Interviewer: What is the target?

Designer: It is a DinB-like domain-containing protein from Puniceicoccales, possibly just one domain of the full protein.

Interviewer: The target sequence is MTALIADNISCLEQGRELLRTLPAELYHQKCPQCFNSTMGGHMRHNTDHYECFLKGYATGRVDYDDRTRDTMIETDPAYAEGVLARLADGLEQMDASLLDAPLQVKMDGGESQEWSPSSVRRELQFLLSHTIHHYALMVAIGQCSGFNTFPDRFGVAPSTLKHRAVRA

The starting design, a 77-residue minibinder, is SKAARLLELIRSAPPENAKGVLYLVYGIGGEPLPESVTAETITEEDLDELFEGNDDALDDAIDQVQDALEEHARAQQ

Folding the sequences together gives this model.
């Protein structure tokens, strides 16, 4: 298993750690200051993208616009934790020999129907940064509501962590 | 400077999102938001201190704040 796949698995495991301790009411509470979003909405966005990737990476096509938008992921932290566990297992079962395999990717938010060239490795890099971005938004929501017990370095970009490690 | 650019972005956020943007920026930087810091009082020096003068981290924070604001603007359509 490569470091990139392991990093994606570790990122999902951080999410599972949060969901085991996060109060359920906070998970689905809308935060006006944070763009009227919820922690649950950010988590569902993350899980939807991993679902699309795992469904398609071995076929050569990944359609991120073909998302199920399972509302249980948004509202029930125990359910969402189970989904993350399944996605982490799916990443663990990946054929790592396909990392440099080409992909066609669709992700435009409804304006374009175009497929863009990519690779399995590139999409895993995207998924990692995309998930961490939404984790940072979940941290912001928590802080607006007085919740500060996130897993260590939750939502902190790898570039920030690497810089601090070199300087320390 | 990257810190000036991020500061301008923070101050350009809609007033109703100002606090959320500040929490996002400080979360990316790994520090709690000080109670004295608002969109009006925050300085380039505050941002340079938060990100320890790391241009890559500042670029990442700029990108993340821009993405959040753009996604919000599209959702308002």
């Amino acid at each position: 298993m490569t470091a990139l796949i392991a990093d994606n698995i570790s990122c999902l495991e951080q999410g599972r750690e949060l969901l085991r301790t996060l109060p359920a009411e906070l998970y689905h509470q809308k935060c006006p200051q944070c763009f009227n979003s919820t922690m649950g909405g950010h988590m569902r966005h993350n899980t939807d993208h991993y679902e699309c990737f795992l469904k398609g990476y071995a076929t050569g096509r990944v359609d991120y616009d073909d998302r199920t938008r399972d509302t249980m992921i948004e509202t029930d932290p125990a359910y969402a934790e189970g989904v993350l566990a399944r996605l982490a297992d799916g990443l663990e079962q990946m054929d790592a020999s396909l990392l440099d395999a080409p992909l066609q990717v669709k992700m435009d938010g409804g304006e374009s129907q175009e497929w863009s060239p990519s690779s399995v490795r590139r999409e895993l890099q995207f998924l990692l940064s995309h998930t961490i971005h939404h984790y940072a938004l979940m941290v912001a929501i928590g802080q607006c509501s007085g919740f500060n017990t996130f897993p260590d370095r939750f939502g902190v970009a790898p570039s920030t962590l690497k810089h601090r490690a070199v300087r320390a | 400077s990257k810190a000036a650019r991020l500061l301008e972005l923070i101050r350009s956020a809609p007033p109703e999102n100002a606090k959320g943007v500040l929490y996002l920026v400080y979360g990316i930087g790994g520090e709690p938001l000080p109670e004295s810091v608002t969109a009006e009082t925050i300085t380039e020096e505050d941002l340079d201190e938060l990100f320890e003068g790391n241009d890559d981290a500042l670029d990442d924070a700029i990108d993340q704040v821009q993405d959040a604001l753009e996604e919000h603007a599209r959702a308002q359509q």

Where is the site?

Designer: It spans helical target residues from H133 to C144 and from S159 to R167, plus loops carrying P32 to F35, R153, V156 and A157. The binder faces it mainly with helices 2 and 4. All structures and outcomes here are computed, so any statement about binding is a prediction, not a measurement.

Interviewer: What does the replacement D60->K do in the opening round?

Designer: It is predicted to weaken binding. D60, on binder helix 4, only grazes target A157 and S159, and with lysine there is no reliable pose. Reversing the charge may be the problem, but those faint contacts don't establish it.

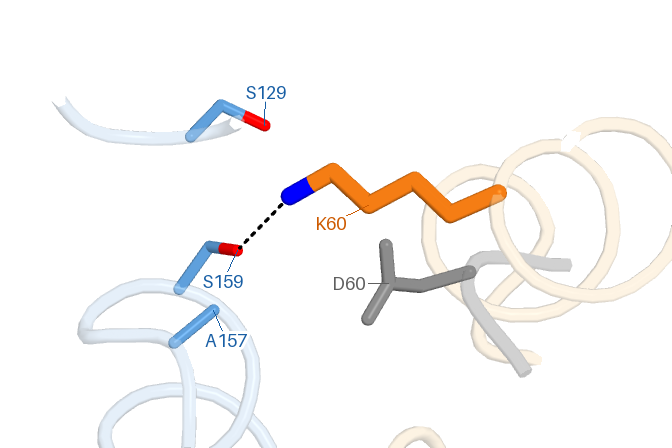
D60->K near target S129, A157 and S159, with the old side chain gray, the new one orange and target residues blue. In every panel, a dashed line is a polar contact in that particular model; the text counts only contacts that most of the models share.

Interviewer: What about E16->Q/E52->Q?

Designer: That design ranks lower, and its placement is uncertain. In the parent sequence, meaning the best design so far, E16 on helix 2 brushes target P32 and Q33, while loop residue E52 brushes target H163 and R164. Losing negative charge beside an arginine could cost attraction, though either replacement might be responsible.

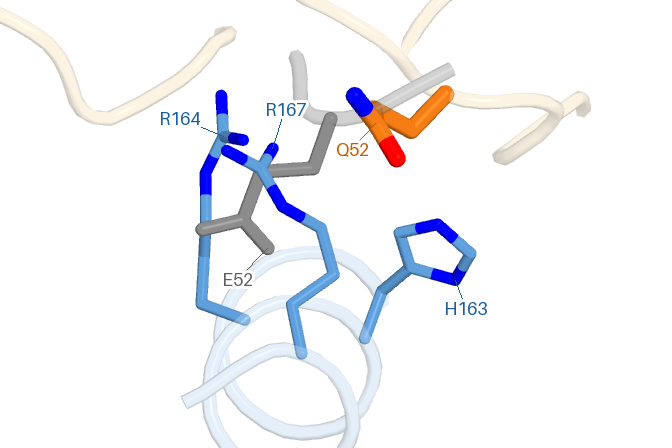
E52->Q beside target H163, R164 and R167.

Interviewer: And K19->N/Y23->S?

Designer: The predicted effect is negative. On binder helix 2, K19 rests against target Q33, and Y23 covers target A140, Q143 and C144. The shorter polar side chains give no dependable pose, and their separate effects are unknown.

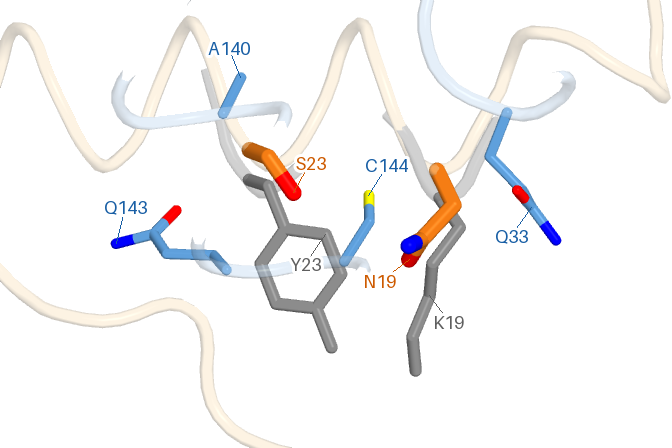
K19->N/Y23->S with target Q33, A140, Q143 and C144.

Interviewer: How does Y23->V fare on its own?

Designer: It makes a poorer predicted binder, again without a trustworthy pose. Valine gives up the ring that lies over target A140, Q143 and C144. It also branches close to the backbone, which may sit awkwardly in this helix.

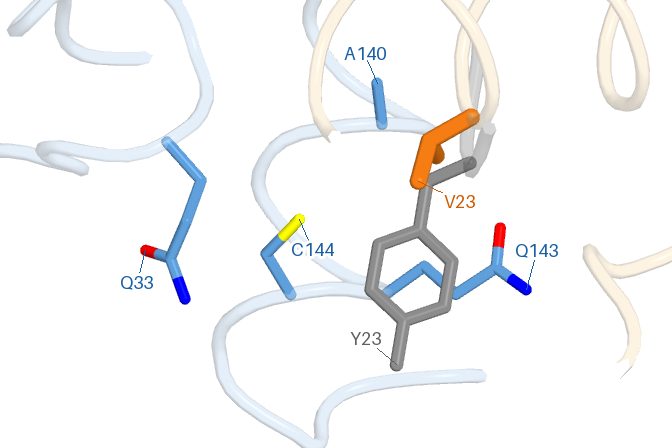
Y23->V with target Q33, A140, Q143 and C144.

Interviewer: What happens with G30->W?

Designer: It is predicted to strengthen binding. The glycine, in the loop after binder helix 2, hardly reaches target V156 and R164. Tryptophan lies against both, and against target R153 and L161. Its broad ring probably suits a patch made of hydrophobic side chains and arginine stems. W30 enters the parent sequence.

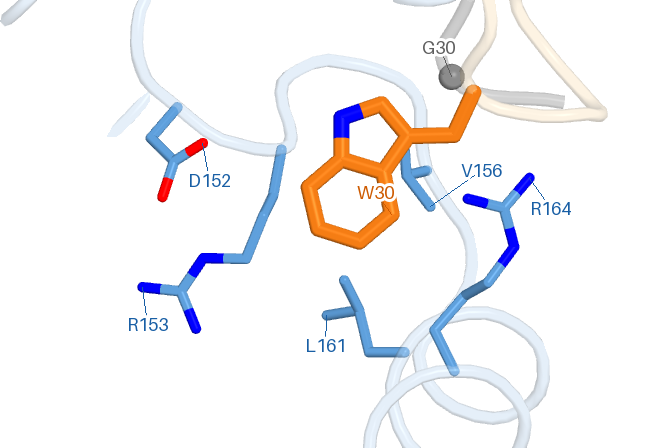
G30->W among target D152, R153, V156, L161 and R164.

Interviewer: Next is E16->D/L24->I. What follows?

Designer: It ranks far lower, with no convincing pose. Binder E16 is peripheral, near target P32 and Q33, whereas L24 on helix 2 nestles against target A136 and L137. Isoleucine may fit that surface badly, and aspartate is less suited to helices than glutamate, so both are suspects.

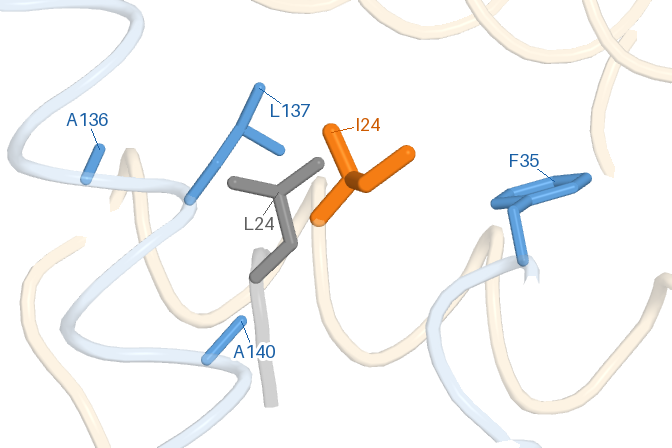
L24->I near target F35, A136, L137 and A140.

Interviewer: What does L50->M do?

Designer: Its predicted effect is negative. L50, on binder helix 3, skims target R164, while methionine makes no lasting contact and the pose shifts. Binder G20 gains a backbone hydrogen bond with target Q33, and Y23 and W30 reach target C34 and F154. But W30 leaves target L161 and R164, and binder E31 loses its salt bridge to R164. Those losses may outweigh the gains.

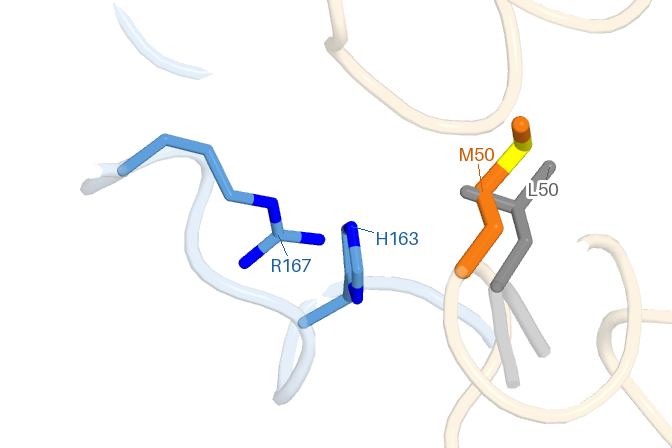
L50->M with target H163 and R167.

Interviewer: And Y23->A?

Designer: This is a better predicted binder, and it becomes the parent sequence. Alanine keeps the contact with target A140, gives up tyrosine's packing against Q143 and C144, and hydrogen-bonds to Q143 through its backbone. Binder L33 forms a similar bond, K19 reaches target C144, and W30 trades target L161 for D152.

A small, helix-friendly residue may let the surfaces settle together, which would distinguish alanine from valine and serine. Those were tried without W30, however, and serine had a partner replacement.

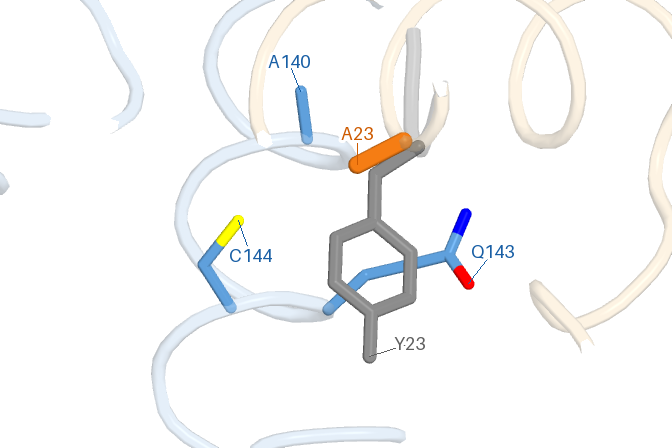
Y23->A facing target A140, Q143 and C144.

Interviewer: How does A68->K turn out?

Designer: It is predicted to weaken binding greatly. On binder helix 4, lysine still touches target F35, as alanine does, but the binder adopts a different pose. A charge may be poorly tolerated beside this hydrophobic patch.

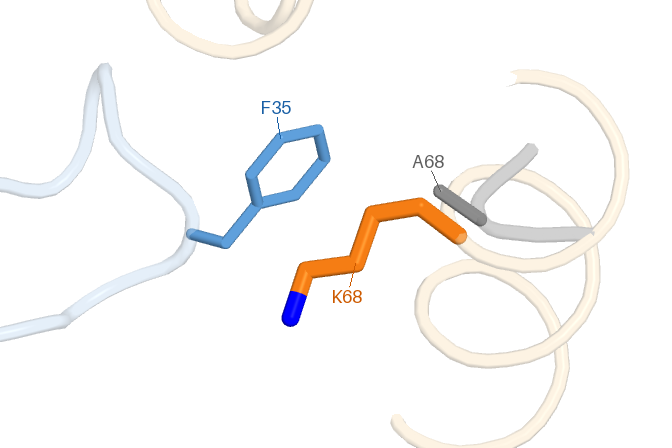
A68->K beside target F35, with the old binder laid onto the new pose.

Interviewer: What about W30->Y/L50->W?

Designer: The predicted effect is strongly negative. Tyrosine keeps contact with target R153 and V156 and hydrogen-bonds to the backbone of R153 and F154, but loses D152. Binder W50 makes no consistent contact, where leucine grazes target R164.

Elsewhere, binder L24 reaches target A140, and binder E31 and E71 gain hydrogen bonds to target Q143 and H133. Binder K19 leaves target C144, and A23 loses its bond to Q143. The added hydrogen bonds apparently don't compensate, though the contacts can't say which replacement does the damage.

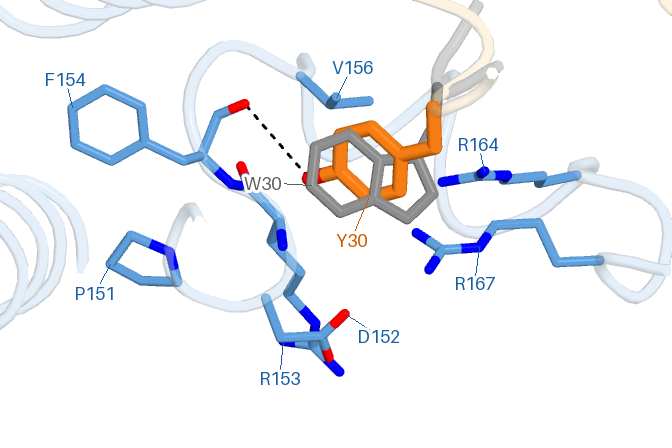
W30->Y with target D152, R153, F154, V156 and R164.

Interviewer: What comes of V21->L/A68->Q?

Designer: The pair ranks higher, and both are kept. On binder helix 2, leucine makes full contact with target F35, which valine scarcely reaches. Q68 retains F35 and extends to target L137, offering length without lysine's charge.

Binder W30 exchanges target D152 for T160 and L161, and A23 now leans on target Q143, though the backbone bonds from A23 and L33 to Q143 disappear. Fuller coverage around F35 is a plausible explanation, but neither replacement can claim it alone.

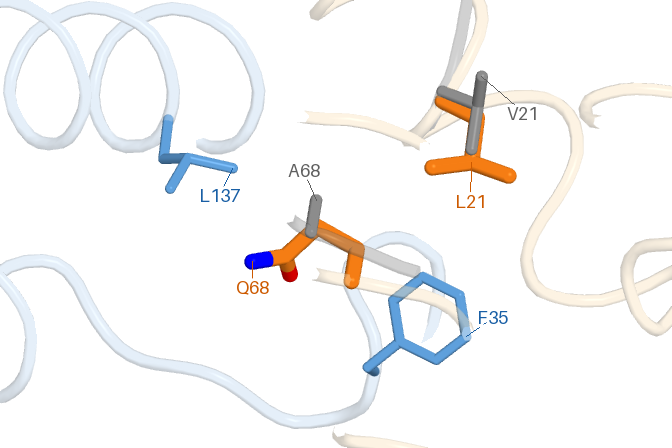
V21->L/A68->Q around target F35 and L137.

Interviewer: And W30->R/L33->M?

Designer: That is a much poorer predicted binder. W30 spans target R153, V156, T160, L161 and R164. Arginine retains packing only with V156 and R164, and puts positive charge near target R153 and R164. Binder E31 also loses its salt bridge, and K19 its contact with target C144.

In the binder loop, L33 only brushes target Q143, while M33 gains a backbone hydrogen bond to it, as does A23. Repulsion and lost coverage at position 30 seem likely causes, although that replacement isn't isolated.

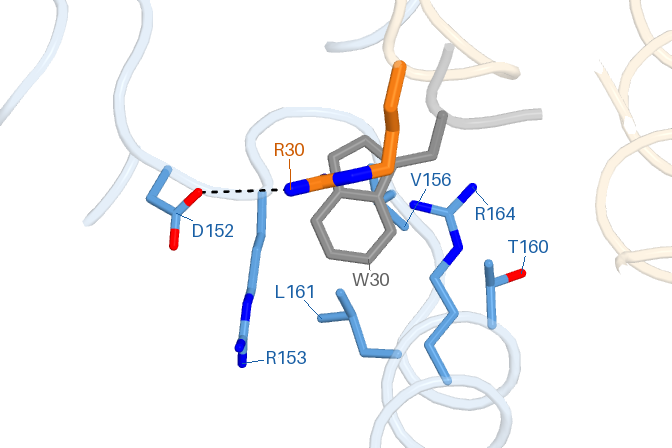
W30->R among target R153, V156, T160, L161 and R164.

Interviewer: What does E52->W do?

Designer: It ranks lower. In the current parent sequence, E52 forms a salt bridge with target R167 and a backbone hydrogen bond to H163. Tryptophan lies against target H163, R164 and R167 but makes neither bond. Binder W30 and N54 also lose their hold on target T160, and W30 its backbone bond to R164. Charge pairing seems more useful here than bulk, which also fits the earlier glutamine variant.

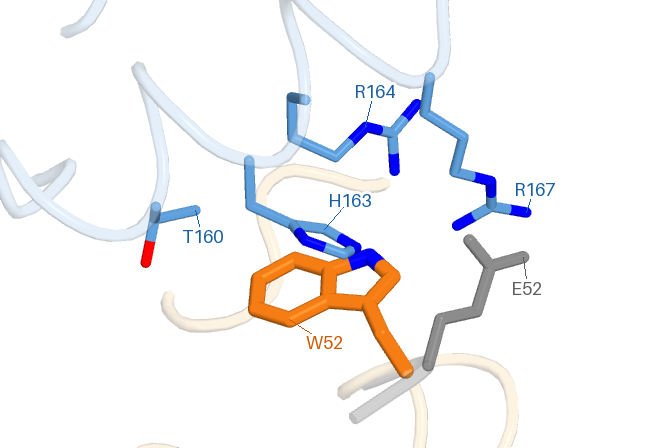
E52->W beside target T160, H163, R164 and R167.

Interviewer: How about L24->Y/F51->Y?

Designer: It is predicted to weaken binding sharply. Y24 keeps leucine's contacts with target A136 and L137 and adds a hydrogen bond to H133, while binder W30 loses target T160. Position 51, on binder helix 3, stays marginal to target H163. These contacts don't explain so large a drop. Tyrosine may crowd position 24, or the added hydroxyl at 51 may disturb the binder's fold.

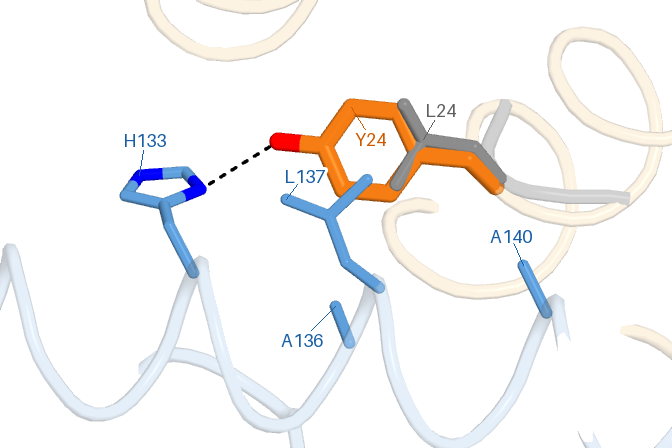
L24->Y with target H133, A136, L137 and A140.

Interviewer: What happens with E35->S/Q64->M?

Designer: The predicted effect is positive, and both join the parent sequence. Binder loop position 35 has no persistent target contact either way. On helix 4, Q64 rests against target H133, and methionine adds L137. A flexible nonpolar chain should suit that leucine, making M64 the likelier contributor, but an indirect effect of S35 remains possible.

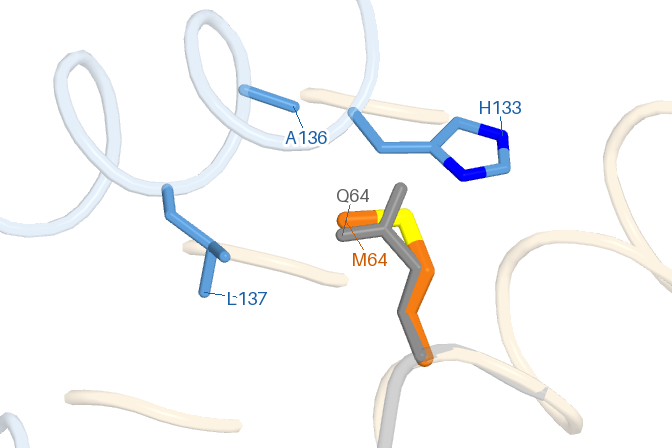
Q64->M against target H133, A136 and L137.

Interviewer: And G20->L/A23->F?

Designer: It ranks much lower. On binder helix 2, G20 lightly skirts target Q33, C34, A140 and C144. Leucine presses against these and I141, while F23 adds C144 to alanine's contacts with A140 and Q143. Meanwhile, binder N17 loses its hydrogen bond to the target P32 backbone, K19 leaves C144, and L21 leaves F35. The combined bulk probably pushes the helix away from its other contacts.

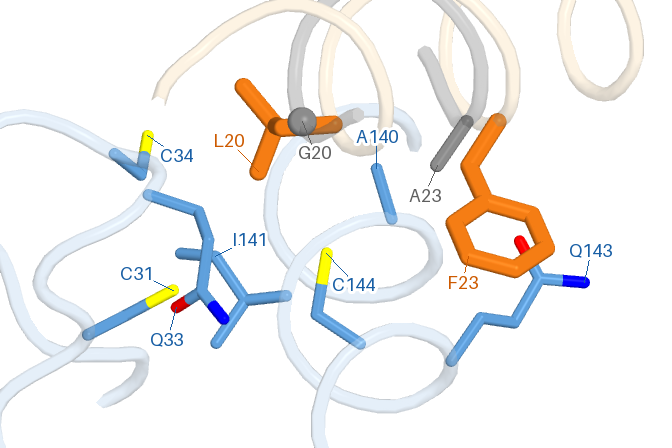
G20->L/A23->F with target Q33, C34, A140, I141, Q143 and C144.

Interviewer: Which design is best overall?

Designer: The one carrying V21->L/Y23->A/G30->W/E35->S/Q64->M/A68->Q. It is a far better predicted binder than the start, and its interface is modelled with confidence.

Its sequence is SKAARLLELIRSAPPENAKGLLALVYGIGWEPLPSSVTAETITEEDLDELFEGNDDALDDAIDMVQDQLEEHARAQQ

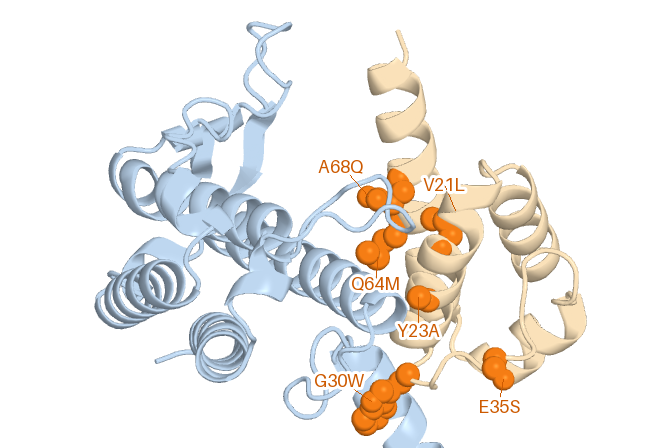
The whole final complex, with the target pale blue, the binder pale orange and side chains that differ from the start as orange spheres.

Interviewer: So what does this target want from a binder?

Designer: The predictions favor uncharged packing over target F35, A136 and L137, supplied by binder L21, L24, M64 and Q68, with N17 and H72 also against F35. Where helix 2 passes target A140 to C144, they favor small residues, G20 and A23, with K19 reaching alongside.

On the other side, they favor tryptophan at binder position 30, across the target patch from R153 to R164. Acidic binder residues E31 and E52 pair with target R164 and R167, and binder N54 hydrogen-bonds to target T160.

They argue against lysine at binder positions 60 and 68, valine at 23, methionine at 50 and tryptophan at 52. Evidence from paired replacements, which is less certain, also discourages tyrosine or arginine at 30, isoleucine or tyrosine at 24, and bulk at 20 and 23 together. An added contact is best avoided when it costs the fit around it.